Designing a minibinder against a Gemmatimonas MGMT family protein

The target is an MGMT family protein from Gemmatimonas sp., possibly a single domain of it: MTAKRQRATRTIEPRIVVLTESKGNAYPPGRMLIASPDTIAAIVQQIPRGRVLRLGDLRATLAVTHGATYTCPMTTGIFLRMLAEDVDRAGTGDDMPWWRVVRDDGALLDRLPGGTAAQQRRLERDGVVVPTAKRLRVAAVADLSWRPDDARPSASVTNGLPTAP

The starting design is a 75-residue minibinder: MSERPSASEKAAFAAYLARFTAYFLEELADFASSPSSEGDSDPSTLGEEFRDYFDLFLAILRAYAEEYRKFLSSR

Modelled complex:
């Protein structure tokens, strides 16, 4: 995964599409980012063991870092699925922990490799509880959610530090 | 800075674009097999927004195909 990284993936660059009118609730007017696989992978690689990243937080982070109003949910999901498949086949999941991405309410993602059962097993190996139910979901997802900060300690340090005195 | 892509780089890009297209078509097929009244209640967001997605997806796909053609053409 070195200097000769796949040129085909590098050729897919992030793009801004300007929407002048709404295309539905998920697509308001604004500068819509079409994220690239590399930009998605760079964030997912940072998710700590024992934490999860909500899709909404992934998309918001991508939007902020690229000067966009928001990130396209459809292409983000498709590229995440493609990344997860490539990592799963290569057996390099420790480097890109795709299973740590969940829906905003904590629900598992059924299109990732092996479906929600496989994602549940990987999350439980991380120490993240996913109760058995008809709809697999990370319980108390807000408590476990992580967001990348570029060394911004003011918000996460004051509220996100579960320290026992 | 690379000048011209190798045969394997060309094939990898085409395969990646084909995978992207196939996953979009899965979304379309799921939508086509469901009544539209069910789409708004499903978190997968395939209901009324699908035609707007389709238009945006076609624009994205066309842009990637055009970039691939430029990538194949030597400068």
């Amino acid at each position: 995964m070195t200097a000769k990284r796949q040129r085909a993936t590098r050729t897919i660059e992030p793009r801004i599409v300007v929407l002048t009118e709404s295309k539905g609730n998920a697509y308001p007017p604004g500068r819509m980012l079409i994220a690239s696989p590399d930009t998605i992978a760079a964030i997912v690689q940072q998710i700590p063991r024992g934490r999860v990243l909500r899709l909404g937080d992934l998309r918001a982070t991508l939007a902020v870092t690229h000067g966009a109003t928001y990130t396209c949910p459809m292409t983000t999901g498709i590229f995440l699925r493609m990344l997860a498949e490539d990592v799963d086949r290569a057996g390099t999941g420790d480097d890109m922990p795709w299973w740590r991405v969940v829906r905003d309410d904590g629900a598992l993602l059924d299109r990732l490799p092996g479906g929600t059962a496989a994602q549940q097993r990987r999350l439980e190996r991380d120490g993240v509880v996913v109760p058995t139910a008809k709809r697999l979901r990370v319980a108390a997802v807000a408590d476990l959610s992580w967001r990348p900060d570029d060394a911004r300690p003011s918000a996460s340090v004051t509220n996100g530090l579960p320290t026992a005195p | 800075m690379s000048e011209r892509p190798s045969a394997s780089e060309k094939a990898a890009f085409a395969a990646y674009l084909a995978r992207f297209t196939a996953y979009f078509l899965e979304e379309l097929a799921d939508f086509a097999s469901s009544p539209s009244s069910e789409g708004d209640s499903d978190p997968s967001t395939l209901g009324e927004e699908f035609r707007d997605y389709f238009d945006l997806f076609l624009a994205i796909l066309r842009a990637y195909a055009e970039e691939y053609r430029k990538f194949l053409s030597s400068r």

The binder rests two helices on the target. On the first, Y16, F20 and Y23 cover a hydrophobic surface around target I78, F79 and M82, flanked by salt bridges. On the second, Y53, L56, I60 and Y64 reach target Y27, M32, I34 and I12.

Structures and binding outcomes alike are in silico predictions, not measurements. Each mutant is built on the best design so far, called the parent sequence, and mutations always refer to the binder.

Problem: E49A+Y53F is predicted to bind better than the parent sequence. Agree or disagree?

Solution: Disagree; it comes out about equal. F53 still touches target M74 but loses the tyrosine's hydrogen bond and packing with target Y27, suggesting these are dispensable. Position 49 contributes little either way.

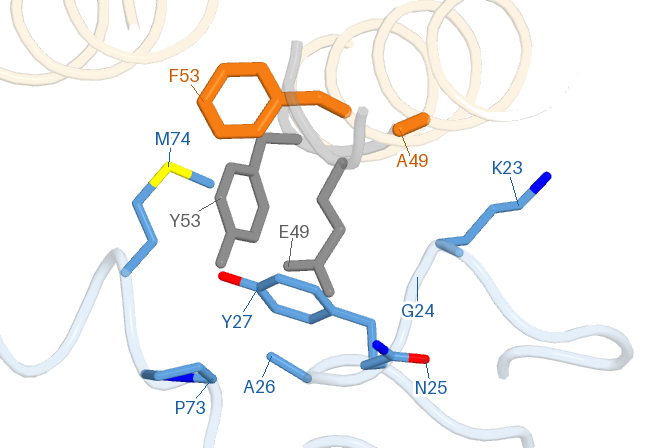
E49A+Y53F near target K23, Y27 and M74, with old side chains gray, new ones orange and target residues blue. Dashes in these pictures mark polar contacts in a single prediction; a bond that most other predictions lack is treated as absent in the text.

Problem: Would ordering F20Q+D30E+A63K give a better predicted binder?

Solution: No, a far worse one, with no reliable placement on the target. Putting polar glutamine where F20 covers target T75, I78, F79 and M82 is a plausible cause, though the other mutations may contribute.

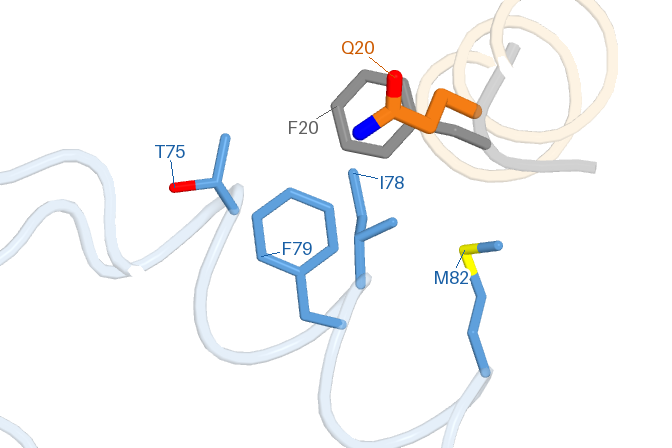
F20Q with target T75, I78, F79 and M82.

Problem: Is Y23D+F71Q expected to increase affinity?

Solution: No; a decrease is expected. D23 forms a salt bridge with target R81 but gives up the tyrosine's contacts with target M82 and E85. Its negative charge may sit poorly near that glutamate. Q71 touches target T11.

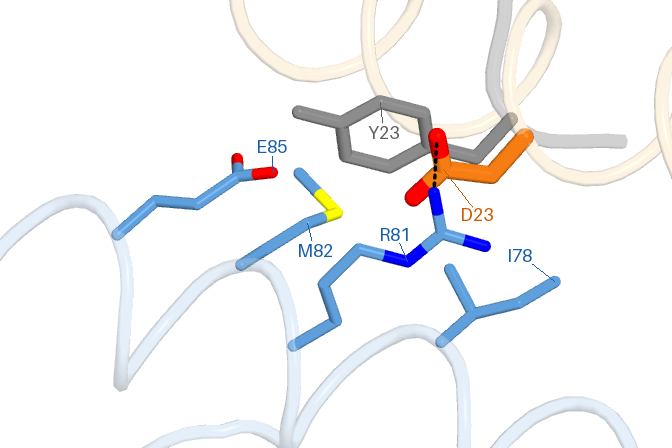
Y23D with target I78, R81, M82 and E85.

Problem: Is the modelled interaction likely to be reinforced by Y23S+Y53F?

Solution: No, likely left as is. S23 retains only target I78, and F53 again releases target Y27. Losing the ring at 23 is tolerated here, which points toward charge as aspartate's difficulty.

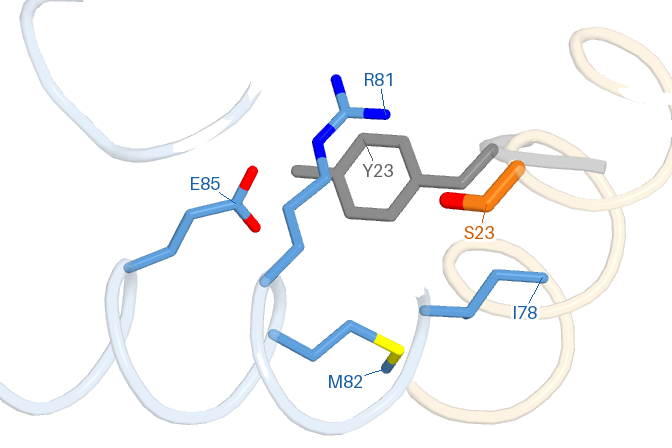
Y23S with target I78, R81, M82 and E85.

Problem: R19K+E67Q improves predicted binding. Agree or disagree?

Solution: Disagree; it is about level. K19 keeps the salt bridge to target E85 but loses the one to D86 and the hydrogen bond to M82's backbone. Q67 gains a hydrogen bond to target E13's backbone, possibly compensating.

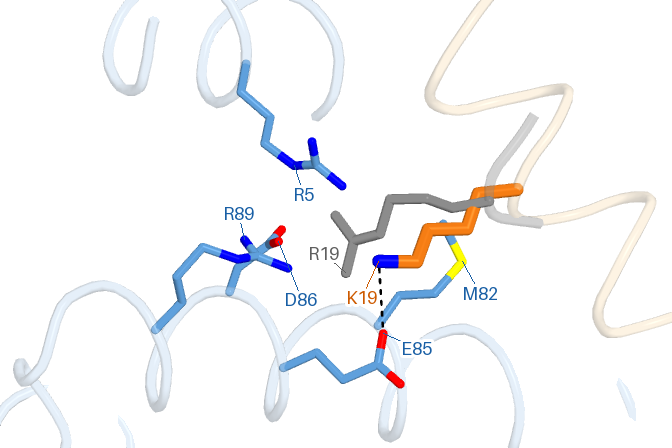
R19K with target M82, E85 and D86.

Problem: Would E9W+E27Q+E67Q be a better binder to order, by prediction?

Solution: No, an equivalent one. Salt bridges to target R7 and R111 disappear, while W9 lies against target R7, A8 and T11, Q27 meets target I78, and Q67 hydrogen-bonds to the target backbone. The trades may cancel.

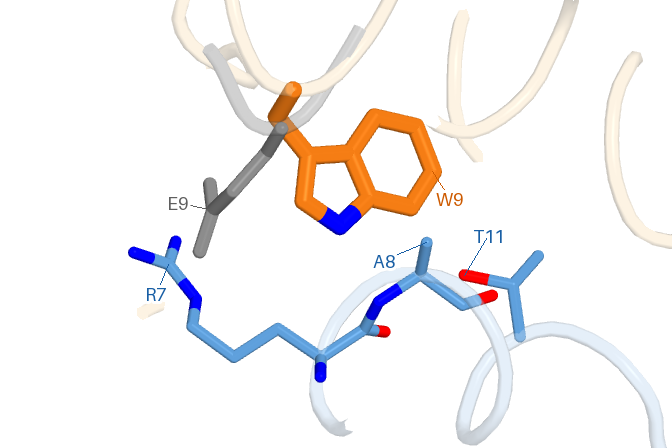
E9W with target R7, A8 and T11.

Problem: Is A12F+Y16M+R19M expected to raise affinity?

Solution: No; a large drop is expected, and no dependable complex emerges. The mutant removes both the ring against target I12, P37, F79 and M82 and the charge pairing with target E85 and D86, while adding bulk near target A8. Any of these could matter.

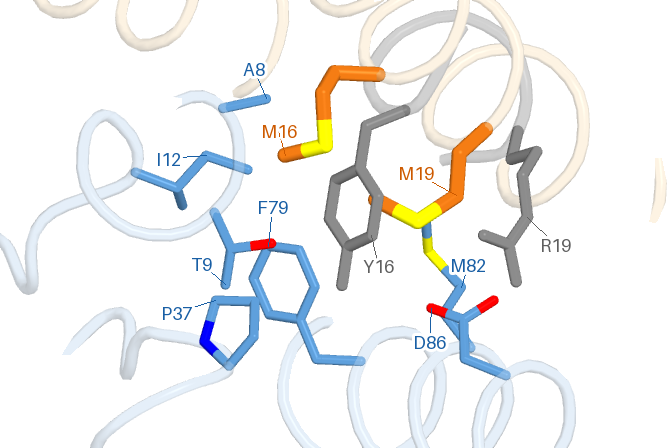
Y16M+R19M laid onto the parent sequence's pose, near target F79, M82 and D86.

Problem: Is Y16L+E26D likely to reinforce the computed interaction?

Solution: No, likely undermined. L16 no longer reaches target P37 or F79, the binder shifts, and E9 parts from target R7. D26 pairs with target R81 and R111, so the lost ring seems the likelier cause.

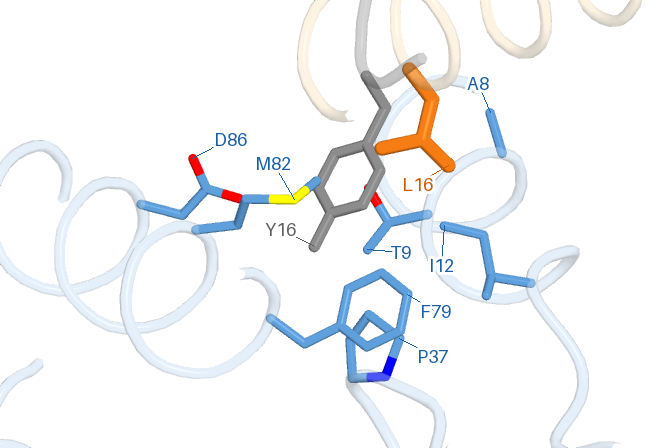
Y16L with target I12, P37, F79 and M82.

Problem: S2K+Y16F is the better predicted binder. Agree or disagree?

Solution: Disagree; the two are comparable. Despite a shift in pose, F16 keeps target I12, F79 and M82, suggesting that the ring matters more than its hydroxyl. K2 makes no lasting contact.

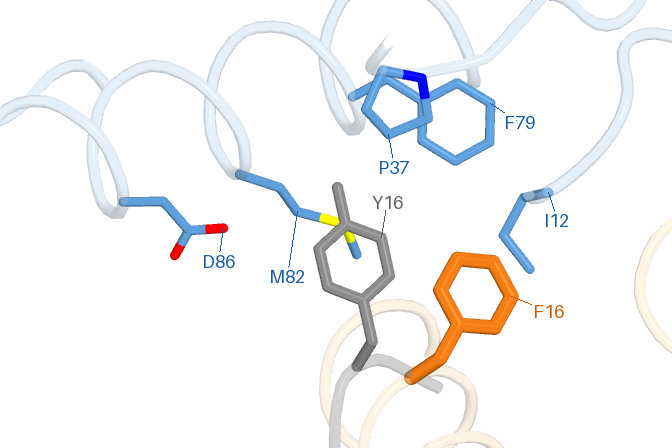
Y16F with target I12, F79 and M82.

Problem: Would ordering E49P+L56M improve on the parent sequence in the model?

Solution: No, it would be equivalent. The longer M56 adds target L19, K23 and M74, but Y53 loses target M74, so packing may simply be redistributed. P49 has no steady partner.

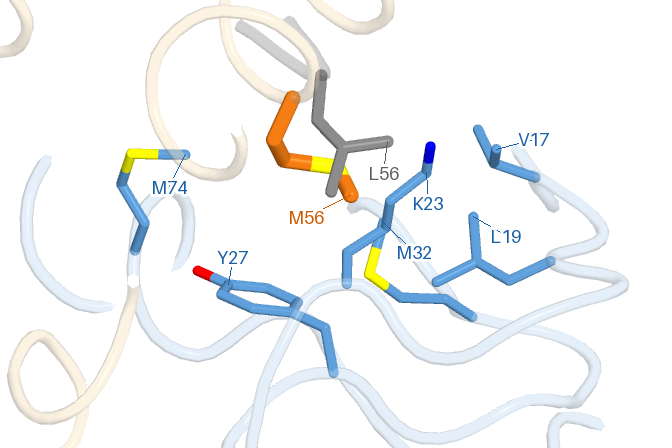
L56M with target L19, K23, Y27, M32 and M74.

Problem: Is L56I+E67S expected to increase affinity?

Solution: Yes, an increase is expected. Branched I56 keeps target Y27 and exchanges M32 for K23 and M74. Previously unengaged position 67 now hydrogen-bonds to target R15, and binder D55 pairs with target K23. Either mutation could be responsible, and both enter the parent sequence.

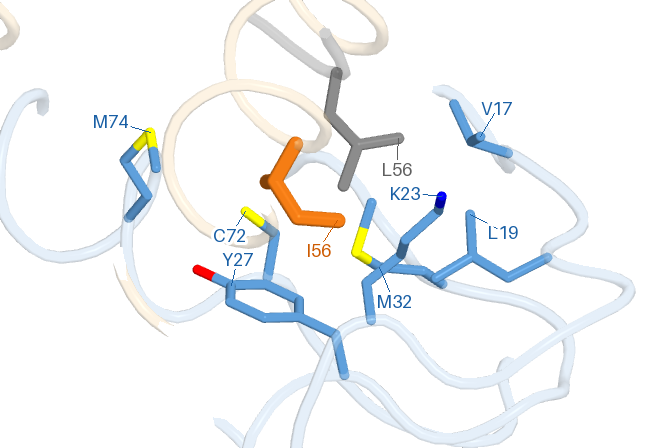
L56I with target K23, Y27, M32 and M74.

Problem: Is the predicted interaction likely to be strengthened by E3L+E66Q?

Solution: No, likely unchanged. Q66 replaces a salt bridge to target R15 with a hydrogen bond, apparently an adequate substitute. Position 3 only grazes target R7 either way.

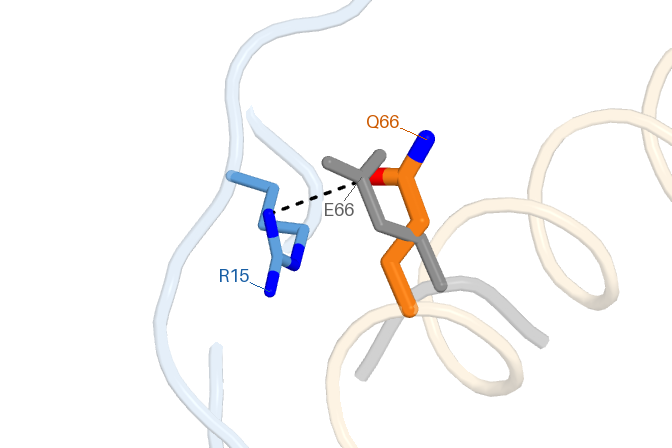
E66Q with target R15.

Problem: F13V+E27D+F71N outperforms the parent sequence in predicted binding. Agree or disagree?

Solution: Disagree; it is about equal. Removing both phenylalanines loses packing around target A8, T11 and I12, while D27 gains salt bridges to target R81 and R111, perhaps offsetting that.

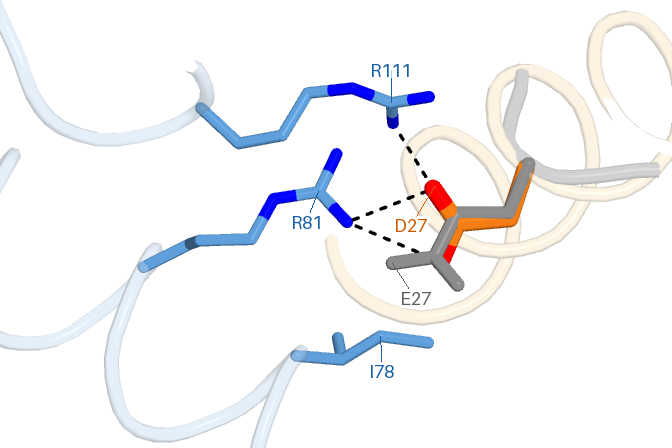
E27D with target I78, R81 and R111.

Problem: Would ordering E3H+Y23D give a stronger predicted binder?

Solution: No, a weaker one. D23 again pairs with target R81 and abandons target M82 and E85, while H3 has no steady contact. Repeating the decline alongside a different mutation strengthens the case against aspartate here.

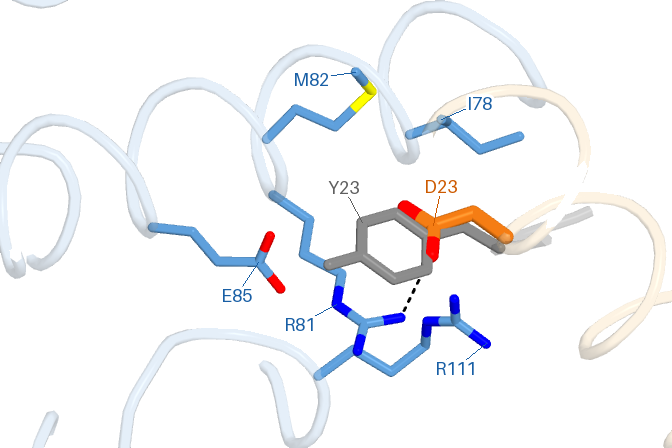
Y23D with target I78, R81, M82 and E85.

Problem: Is higher affinity expected from E3P+E9Q?

Solution: No; no change is expected. Q9 lets go of target K4 and R7, and P3 holds nothing, so the salt bridge from position 9 appears optional.

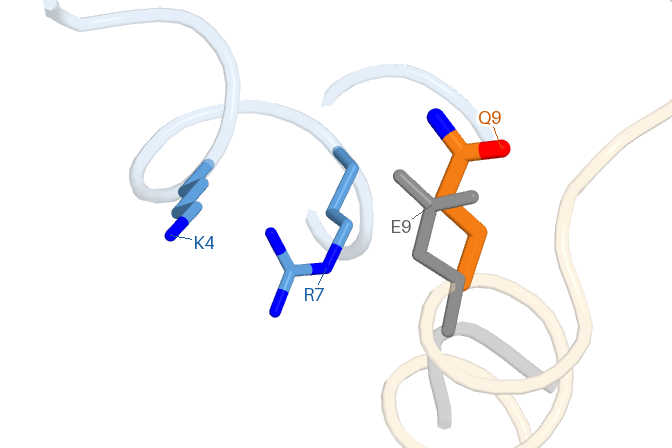
E9Q with target K4 and R7.

Problem: Is F24E+Y64H+E66D likely to reinforce the modelled interaction?

Solution: No, likely severely undermined, with no trustworthy pose. The mutant puts a charge where F24 meets target M74, and a more polar ring where Y64 meets target I12, I34 and F79. Both could suit these greasy surfaces poorly, and the shorter acid facing target R15 may also contribute.

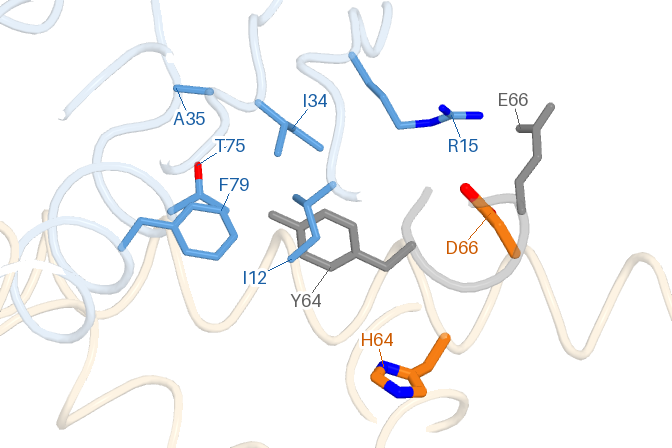
Y64H+E66D laid onto the parent sequence's pose, near target I12, R15, I34 and F79.

Problem: R4N+I60V is predicted to bind more tightly. Agree or disagree?

Solution: Disagree; it is much the same. Valine keeps isoleucine's contacts with target I34 and T75, so a smaller branched side chain seems sufficient. Position 4 remains unengaged.

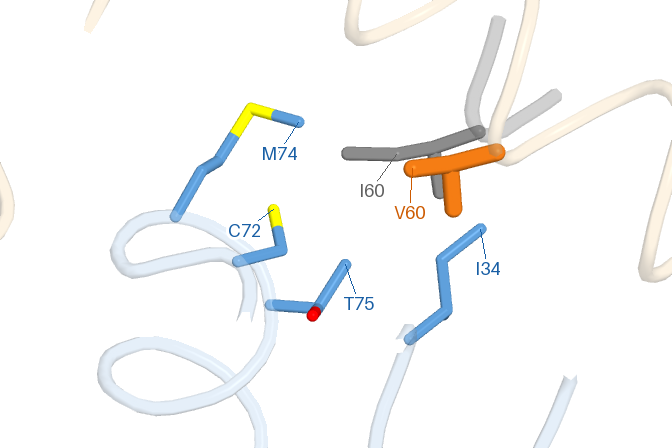
I60V with target I34 and T75.

Problem: Would ordering A12E+D52N+Y64L give a better predicted binder?

Solution: Yes, a better one. L64 stays on target F79 but releases I12 and I34, N52 keeps target K23 but loses a hydrogen bond to G24's backbone, and E12 has no steady partner. These losses do not explain the gain. All three mutations join the parent sequence.

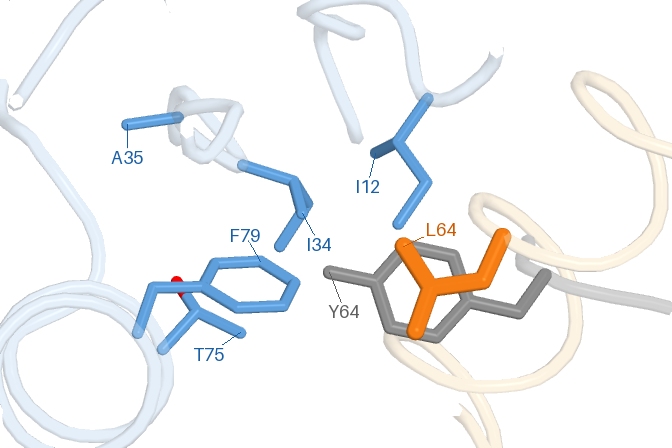
Y64L with target I12, I34 and F79.

Problem: Is S2E+F24A expected to increase affinity?

Solution: Yes, an increase is expected. A24 only brushes target M74, which the phenylalanine rested on, and E2 has no lasting contact. Binder Y16 picks up target A8. Less bulk might let the helix settle, but the contacts give no clear answer. Both mutations are kept.

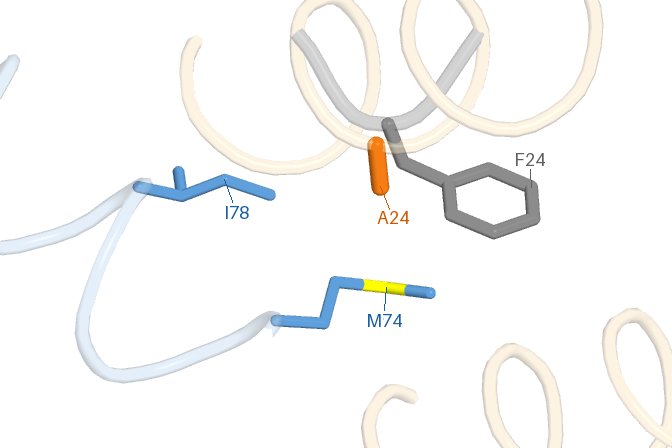
F24A with target M74 and I78.

The best design carries S2E+A12E+F24A+D52N+L56I+Y64L+E67S and is predicted to bind far better than the start, with a confidently modelled interface: MEERPSASEKAEFAAYLARFTAYALEELADFASSPSSEGDSDPSTLGEEFRNYFDIFLAILRALAESYRKFLSSR

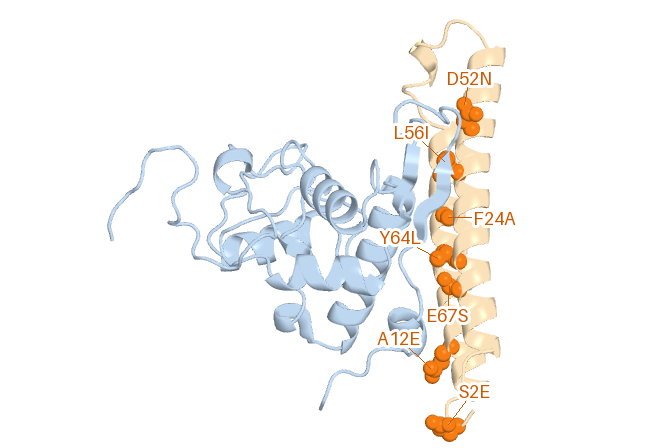
The final complex, with the target pale blue, the binder pale orange and side chains that differ from the start as orange spheres.

Since mutations come in groups, lessons about single positions are inferences. The predictions favor a hydrophobic center on target I78, F79 and M82, with an aromatic ring at binder position 16 and phenylalanine retained at 20. Around it, they favor a positive residue at binder 19 for target E85 and D86, and tyrosine at binder 23, where serine is also tolerated. Binder acids at 26 and 30 complement target R81 and R111.

On the binder's second helix, the favored design has aliphatic side chains at 56, 60 and 64, spanning target Y27, M32, M74 and F79. More bulk is not always favored, since alanine at binder 24 and leucine at 64 both belong to improved mutants.

The predictions argue against aspartate at binder 23 and nonaromatic replacements at 16. More tentatively, they disfavor glutamine at 20, glutamate at 24 and histidine at 64, each of which brings polarity to the target's hydrophobic face.